Binder substitutions against the RsbRD N-terminal domain

The target was the RsbT co-antagonist protein RsbRD N-terminal domain-containing protein from Desulfobacterales.

Target sequence: MDSYEAFIAFSQSEKIKSALIWISHSLEQLSSFSAGEKQGAEKIIRTLLGMIAHETHLSRRLARGETWKEVAKHIDQAMVMIYSGVPQEATFHLTRALTQVTSISHESMSVLKEKGFFENEE

Starting binder: NKFLVAMLAKKIKTNLDEGKLVVTNFEKKGSSDPEIKEEALEALDIVKDSAKEALELIAYILGLPDDDVKDDILDKIDDFFDDLEDKVESYN

Predicted complex (target, then binder):
């Protein structure tokens, strides 16, 4: 992993992680909604997850790494759970995606440290 | 560089939030499954270590790599994740 790939992986992983956290909180709130409100909220959540899936595929192309493929898989599984009427199951798959995104963030941060990126920011 | 410090500080915050989500999901979904329990504990360890490394880098950027304030915050991160791990460990 070169410095360019590591910077992209670090930046993208933190963006995707933040979005997945917010989506996970939104899914936790669905139980407090009426059936009509819940269905509308689920449509918005699916749209946001589709946007994050796109960001994940972009990150995979730019930074390369099999871990991005697994992140995309877990996001797709969460989408399936929402479509299947069990959005509470989606949070399980999103938590797995979050762990893998955090691993990418950590690895990329370590590469940037090794290449002196943080030394040159003073 | 204030931008890099801000990014690393945000990463620490999101890692704390992620840790809480790991526990919440474990408590609701997998608290009786030993494989899911082990997965949750591993995830908490990864998230904790990543947060602590980010703090080390903040201190390095600010020119304070051996500062007592940094060490105190590292201990607080450890305490935060110890509490989360204890919650997960309390299930059979």
């Amino acid at each position: 992993m070169d410095s360019y790939e590591a910077f992209i992986a670090f930046s993208q992983s933190e963006k995707i992680k933040s979005a997945l956290i917010w989506i996970s909180h939104s899914l936790e709130q669905l139980s407090s909604f009426s059936a009509g409100e819940k269905q509308g909220a689920e449509k918005i959540i699916r749209t946001l997850l589709g946007m994050i899936a796109h960001e994940t595929h972009l990150s995979r192309r730019l930074a390369r790494g099999e871990t991005w493929k697994e992140v995309a898989k877990h996001i797709d599984q969460a989408m399936v759970m929402i479509y299947s009427g069990v959005p509470q199951e989606a949070t399980f798959h999103l938590t797995r995606a979050l762990t893998q995104v955090t691993s990418i963030s950590h690895e990329s941060m370590s590469v940037l440290k090794e290449k002196g990126f943080f030394e040159n920011e003073e | 560089n204030k931008f890099l410090v801000a990014m690393l500080a945000k990463k620490i915050k999101t890692n704390l939030d992620e840790g809480k989500l790991v526990v919440t999901n474990f408590e609701k979904k997998g608290s009786s499954d030993p494989e899911i329990k082990e997965e949750a504990l591993e995830a908490l360890d990864i998230v904790k270590d990543s947060a602590k490394e980010a703090l080390e880098l903040i201190a390095y950027i600010l020119g304070l790599p051996d500062d007592d304030v940094k060490d105190d915050i590292l201990d607080k991160i450890d305490d935060f994740f110890d509490d989360l791990e204890d919650k997960v460990e309390s299930y059979n």

All structures and effects described here are computed predictions, plausible but untested by experiment.

Design 1. The binder's Lys11 went to Arg and Ala43 to Val. Lys11, in helix 1, had touched the target's Phe10 and Met109, salt-bridged Glu14 and hydrogen-bonded Ser105, while Ala43, in helix 2, lay against Thr99. Adding these substitutions was predicted to make binding far weaker. No reliable pose emerged, and either larger side chain could have crowded the interface.

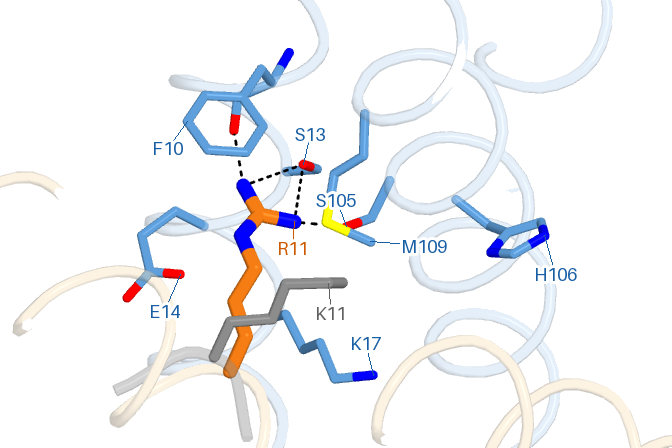
Lys11 to Arg near the target's Phe10, Glu14 and Ser105, with the old side chain gray, the new one orange and target residues blue. Each close-up shows one of several predicted models, with close polar atoms joined by dashes; the text goes by what most predictions agree on, which may be fewer bonds.

Design 2. Met7, which rested on the target's Phe10, went to Phe. What this did to predicted binding was strengthen it greatly. The new ring kept that contact and also reached the target's Glu14, probably because a broad, rigid aromatic covers this patch better than flexible methionine. This design became the parent.

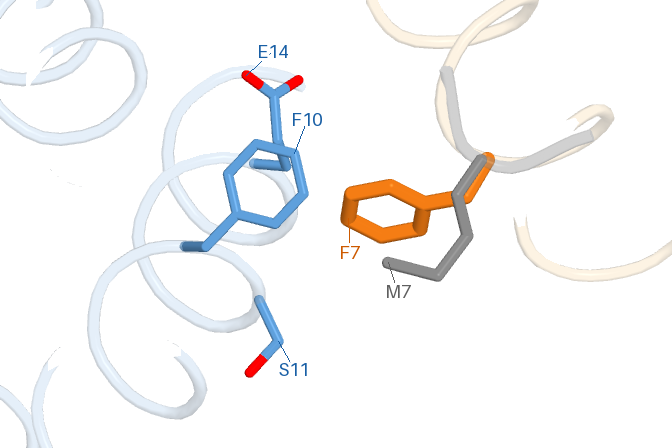
Met7 to Phe, with the target's Phe10, Ser11 and Glu14.

Design 3. Phe7 went to Tyr and Lys11 to Arg, both at positions touching the target's Phe10 and Glu14. In this variant, the binder's modelled hold was far weaker, and it had no dependable pose. Arg11 was common to this loss and the first, making it a suspect, though the tyrosine hydroxyl could also have hurt.

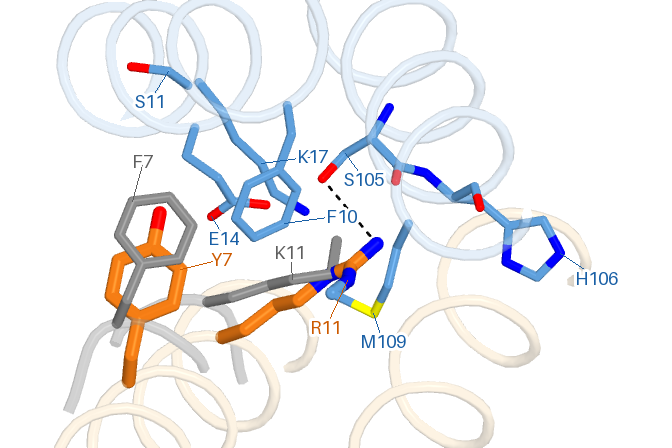
Phe7 to Tyr and Lys11 to Arg, with the target's Phe10, Glu14 and Ser105.

Design 4. Lys11, the salt-bridge partner of the target's Glu14, went to Glu. So here was the deal: this variant was predicted to bind far worse. It could not be placed with confidence. Putting one carboxylate beside another probably caused repulsion, and the arginine designs hinted that lysine's slim shape mattered as well as its charge.

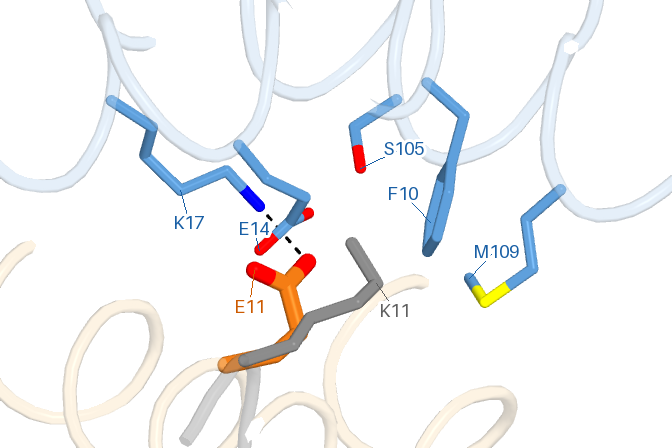
Lys11 to Glu, with the target's Phe10, Glu14 and Lys17.

Design 5. In helix 2, Ser50 went to Asn and Tyr60 to Met. The serine had touched the target's His106, and the tyrosine Phe118 and Glu119. Adding the pair was expected to make binding tighter. Asn50 kept the target's His106 and hydrogen-bonded the Thr102 backbone, while Met60 lay against Lys113 and Phe118. The amide's longer reach may have helped, but neither substitution was tested alone. Both went into the new parent.

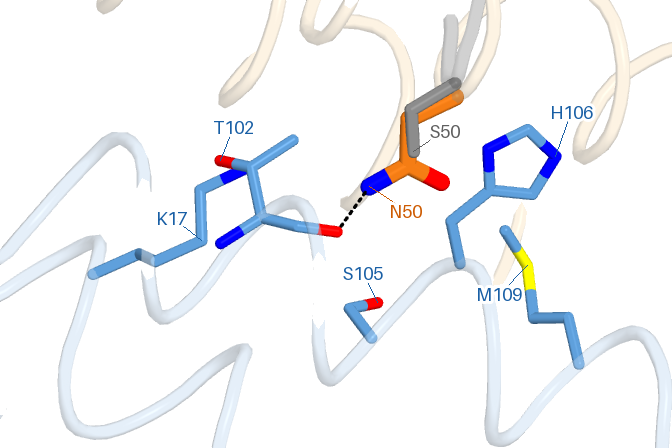
Ser50 to Asn, with the target's Thr102, Ser105 and His106.

Design 6. Ile46, seated on the target's Thr99 and Thr102, went to Lys, and Asn50, bonded to the Thr102 backbone, went back to Ser. What these did to computed binding was weaken it sharply. Lys46 only grazed the threonines, and Ser50 retained just the target's His106. Losing nonpolar packing and a neighboring hydrogen bond together probably loosened the middle of helix 2.

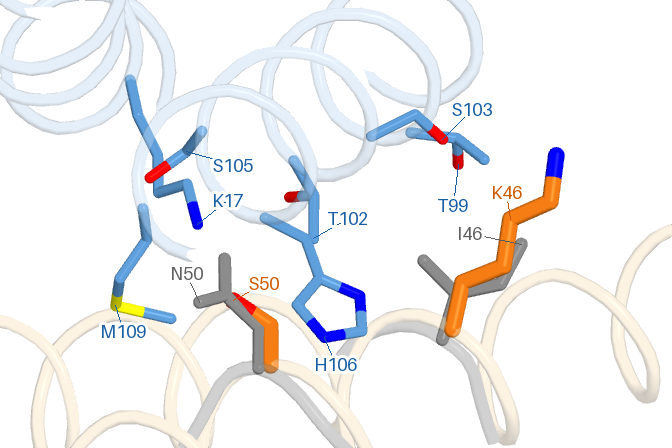
Ile46 to Lys and Asn50 to Ser, with the target's Thr99, Thr102 and His106.

Design 7. Leu4 went to Met and Ile46 to Gln. Leu4 had nestled among the target's Phe10, Phe117 and Phe118, and Ile46 against Thr99 and Thr102. In this variant, the predicted hold was far weaker, with no trustworthy pose. A polar residue at 46 had again accompanied a large loss, although methionine might also have fitted the aromatic cluster poorly.

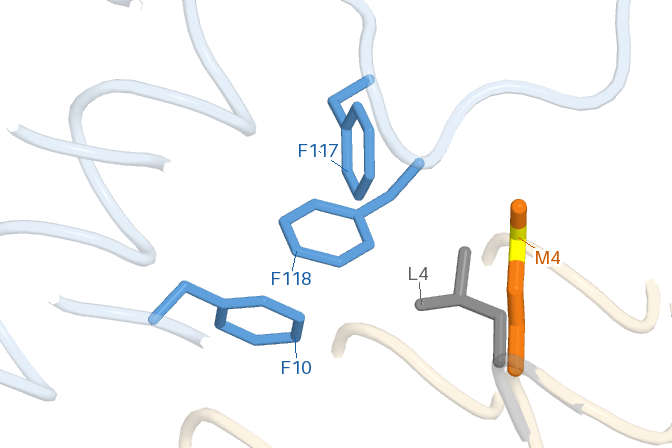
Leu4 to Met, laid onto the parent's pose, with the target's Phe10, Phe117 and Phe118.

Design 8. Lys28 went to Arg and Glu53 to Leu. Lys28 had paired with the target's Glu28, while Glu53 touched His106 and Met109 and paired with Lys113. Here the deal was better predicted binding. Arg28 kept its salt bridge and added hydrogen bonds to the target's Thr91 and Gln88 backbone. Leu53 gave up the ion pair but stayed on the target's His106 and Met109, a surface that plausibly suits a nonpolar side chain. Either substitution could explain the gain, and both were carried forward.

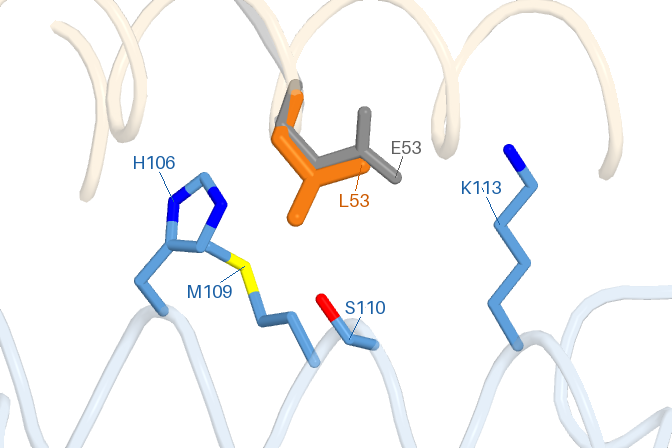
Glu53 to Leu, with the target's His106, Met109 and Lys113.

Design 9. The binder's Leu21, which lay against the target's Ile21, Ser24 and His25, went to Ile. Swapping in the isomer was predicted to make binding about the same. It traded the target's Ser24 for Leu98, apparently an even exchange on a patch that accepts either shape. The parent kept leucine.

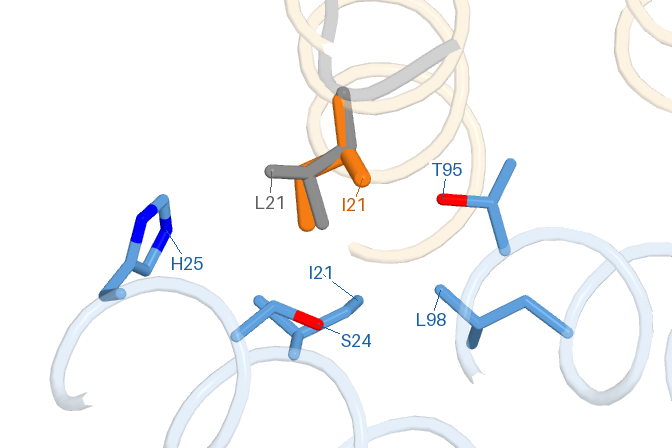
Binder Leu21 to Ile, with the target's Ile21, Ser24, His25 and Leu98.

Design 10. Asp17 went to Ala and Lys29 to Val. Asp17 had touched the target's Ile21, while Lys29 leaned on Phe92 and salt-bridged Glu89. What the pair did to modelled binding was leave it much as it was. Ala17 made only glancing contact, and Val29 kept just the target's Phe92. The lost salt bridge may have been worth little, as is common in exposed positions. Neither substitution was kept.

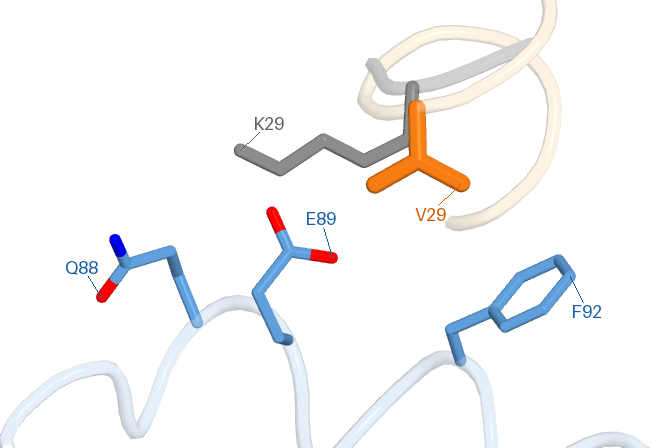
Lys29 to Val, with the target's Gln88, Glu89 and Phe92.

Design 11. Asn25 went to Phe and Arg28 to Met. Asn25 had hydrogen-bonded the target's Thr91 and Thr95, and Arg28 had engaged Glu28, Gln88 and Thr91. In this variant, the computed hold was weaker. Phe25 rested on the target's Ser24 and Thr91, while Met28 found no lasting partner. Nonpolar packing probably could not replace the polar network, so the parent stood.

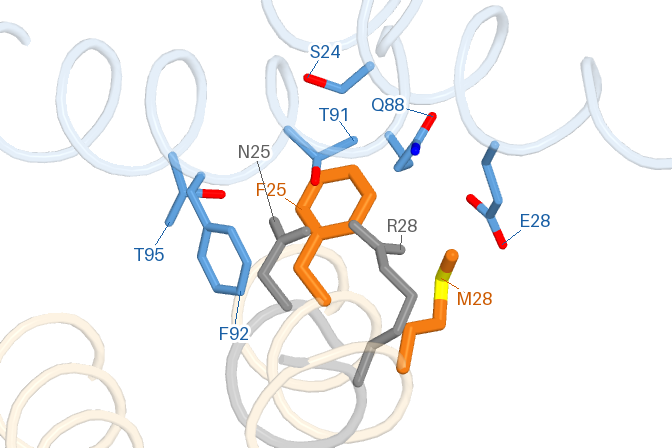
Asn25 to Phe and Arg28 to Met, with the target's Ser24, Glu28, Thr91 and Thr95.

Design 12. Glu56, a helix 2 residue with no stable target contact, went to Ile. The deal with this variant was that it was expected to bind about the same. Isoleucine found no partner either, suggesting that the position lay outside the working interface. It was not retained.

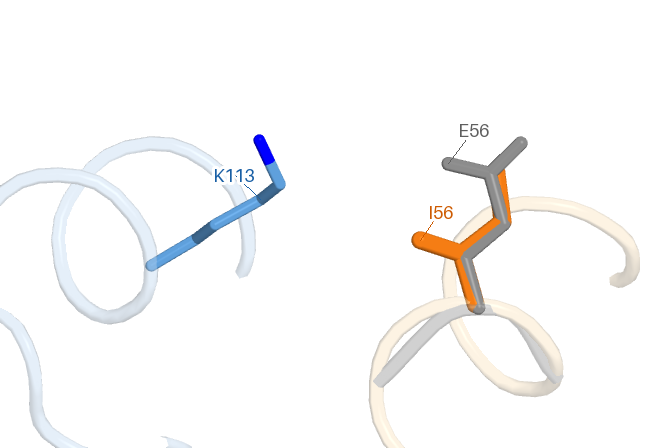
Glu56 to Ile, with the target's Lys113.

Design 13. Leu57, packed against the target's Met109, Lys113 and Phe118, went to Gln. Introducing glutamine was predicted to make binding far weaker. No convincing pose remained. An amide on this largely greasy surface would likely have to shed water without gaining hydrogen bonds in return.

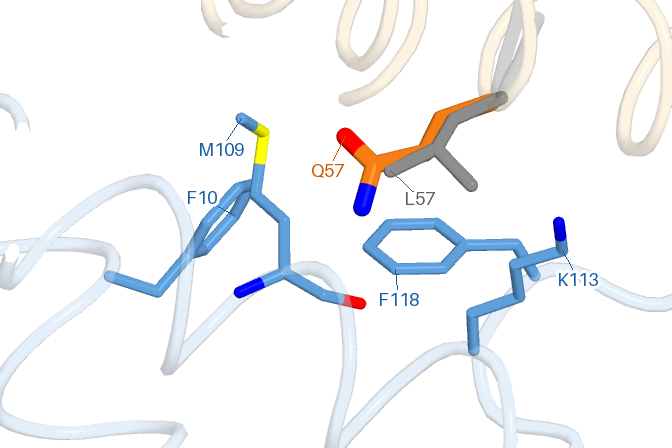
Leu57 to Gln, laid onto the parent's pose, with the target's Met109, Lys113 and Phe118.

Design 14. Gly63, a loop residue that just brushed the target's Asn120, went to Tyr. What this did to predicted binding was weaken it greatly. The ring did settle on Asn120, but the binder's Lys10 lost its bonds to the target's Glu14 and Ser18. The local contacts did not explain the loss. Perhaps the loop needed a backbone shape that glycine adopts more easily.

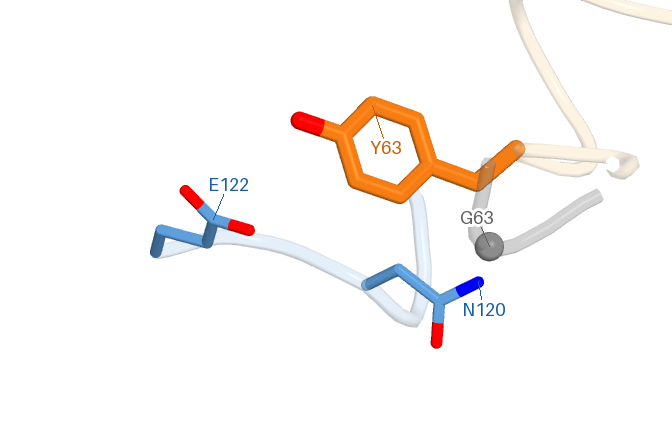
Gly63 to Tyr, with the target's Asn120 and Glu122.

Design 15. Leu57, on the target's Met109, Lys113 and Phe118, went to Ile. In this variant, the modelled hold was essentially unchanged. Ile57 let go of the target's Lys113 but kept Met109 and Phe118. Set beside the glutamine result, this suggested that hydrophobicity mattered more than exact branching. Leucine stayed in the parent.

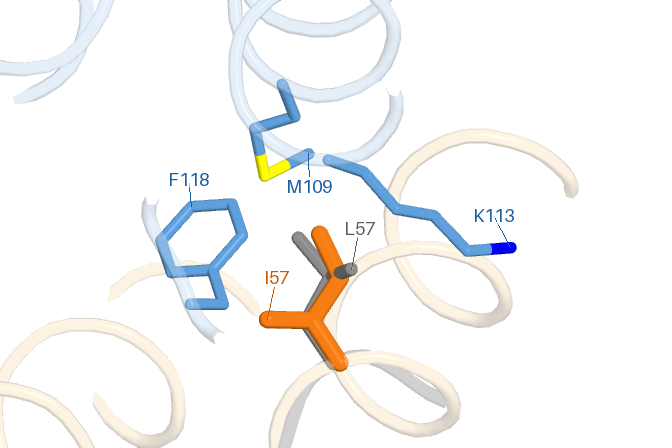
Leu57 to Ile, with the target's Met109, Lys113 and Phe118.

Design 16. Arg28, which bonded to the target's Glu28, Gln88 and Thr91, went to Gln. So here was the deal: predicted binding was about the same. Gln28 hardly reached the target's Glu28, so the arginine's bonds appeared dispensable. That pointed tentatively to Leu53 for the gain in design 8 and to Phe25 for the loss in design 11. The parent was unchanged.

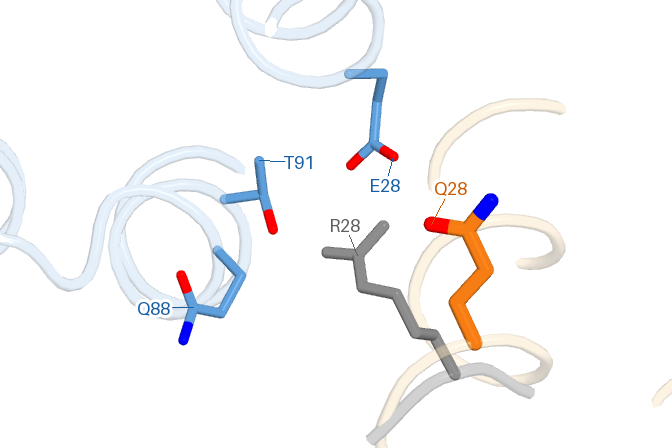
Arg28 to Gln, with the target's Glu28, Gln88 and Thr91.

Design 17. Asn15, hydrogen-bonded to the target's Lys17, went to Asp. Adding this charge was expected to make binding weaker. Asp15 did form a salt bridge with that lysine, but the binder's Lys10 lost the target's Glu14 and Ser18, and binder Lys11 ended up near the like-charged Lys17. The new pair may have unsettled the surrounding polar network, and it was not kept.

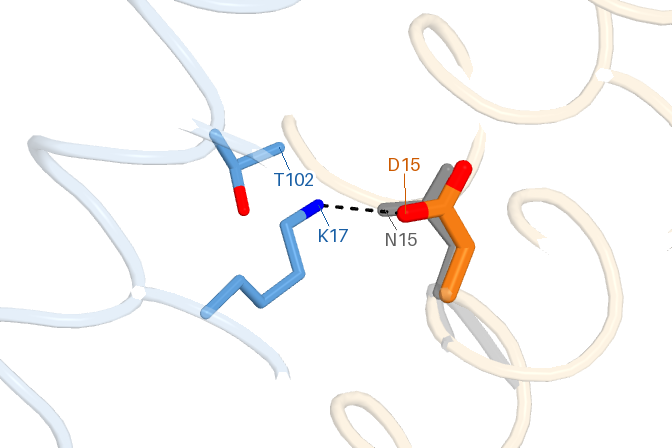
Asn15 to Asp, with the target's Lys17 and Thr102.

Design 18. Asn25 went to Met and Leu53 to Asn. Asn25 had bonded to the target's Thr91 and Thr95, and Leu53 had covered His106 and Met109. What these did to computed binding was weaken it severely, leaving no credible pose. A polar site had received a greasy residue and a greasy site a polar one, and either mismatch could have been responsible.

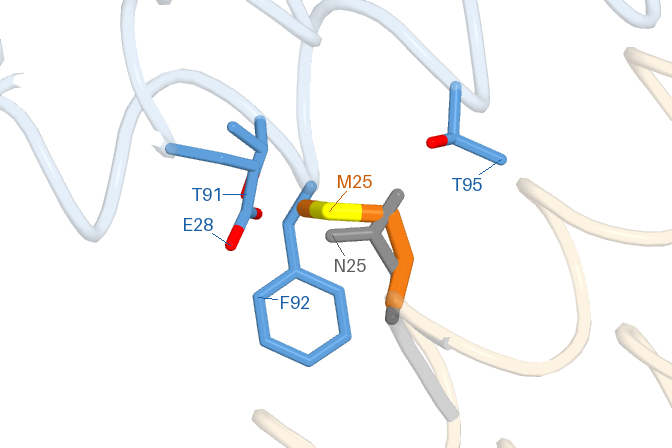
Asn25 to Met, laid onto the parent's pose, with the target's Thr91, Phe92 and Thr95.

Design 19. Glu18 went to Tyr and Ile46 to Val. Glu18 had salt-bridged the target's Lys17, touched Leu98 and hydrogen-bonded Thr102 and the Thr99 backbone, while Ile46 sat on Thr102. In this variant, the predicted hold was far weaker. Tyr18 contacted the target's Ile21, Thr95, Leu98 and Thr99 but lost Lys17 and Thr102, while Val46 still packed on Thr99 and Thr102. The lost glutamate seemed the likelier cause, though it was not isolated.

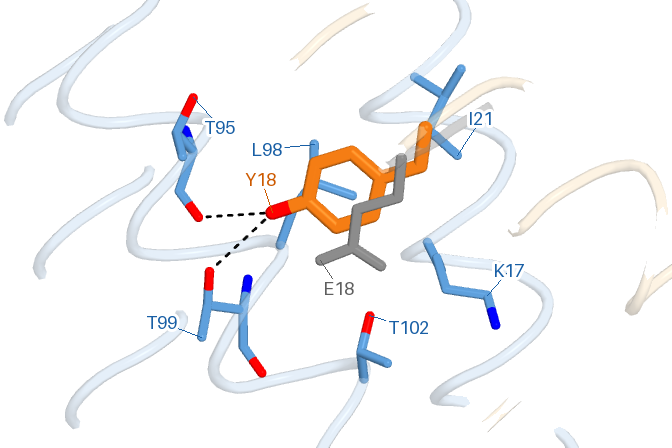
Glu18 to Tyr, with the target's Lys17, Ile21, Leu98, Thr99 and Thr102.

The best overall was design 8, which carried Met7 to Phe, Lys28 to Arg, Ser50 to Asn, Glu53 to Leu and Tyr60 to Met. It was predicted to bind far better than the starting binder, with a confidently modelled interface.

Final binder: NKFLVAFLAKKIKTNLDEGKLVVTNFERKGSSDPEIKEEALEALDIVKDNAKLALELIAMILGLPDDDVKDDILDKIDDFFDDLEDKVESYN

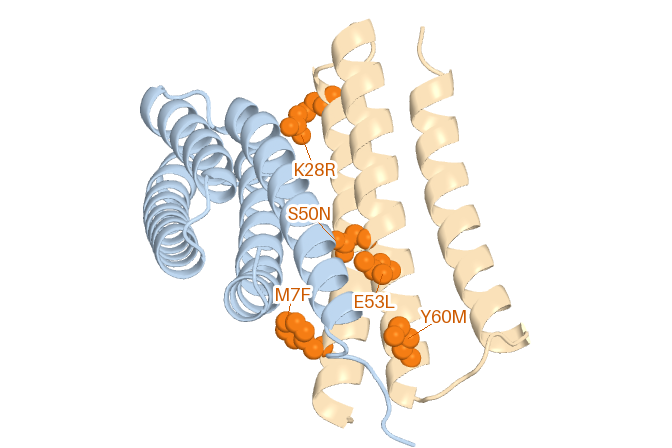
The whole final complex, with the target pale blue, the binder pale orange and side chains that differ from the start as orange spheres.

The predictions favored nonpolar cover for the target's Phe10, Met109, Phe117 and Phe118. On the binder, that meant Phe at 7, the clearest single gain, Leu or Ile at 57 and probably Leu at 4 and 53. Further along, they favored Ile46 against the target's Thr102 and Leu or Ile at binder position 21.

The polar positions appeared to need specific side chains: Lys11 by the target's Glu14 and Ser105, neutral Asn15 by Lys17, and probably Glu18 by Lys17 and Thr102, Asn25 by Thr91 and Thr95, and Asn50 by Thr102 and His106. Binder positions 17, 28, 29 and 56 looked more forgiving.

The models argued against Glu at 11, Asp at 15, Gln at 57 and Tyr in place of Gly63. Less certainly, since these came in pairs, they disfavored Arg at 11, Tyr at 18, nonpolar residues at 25 and polar ones at 46.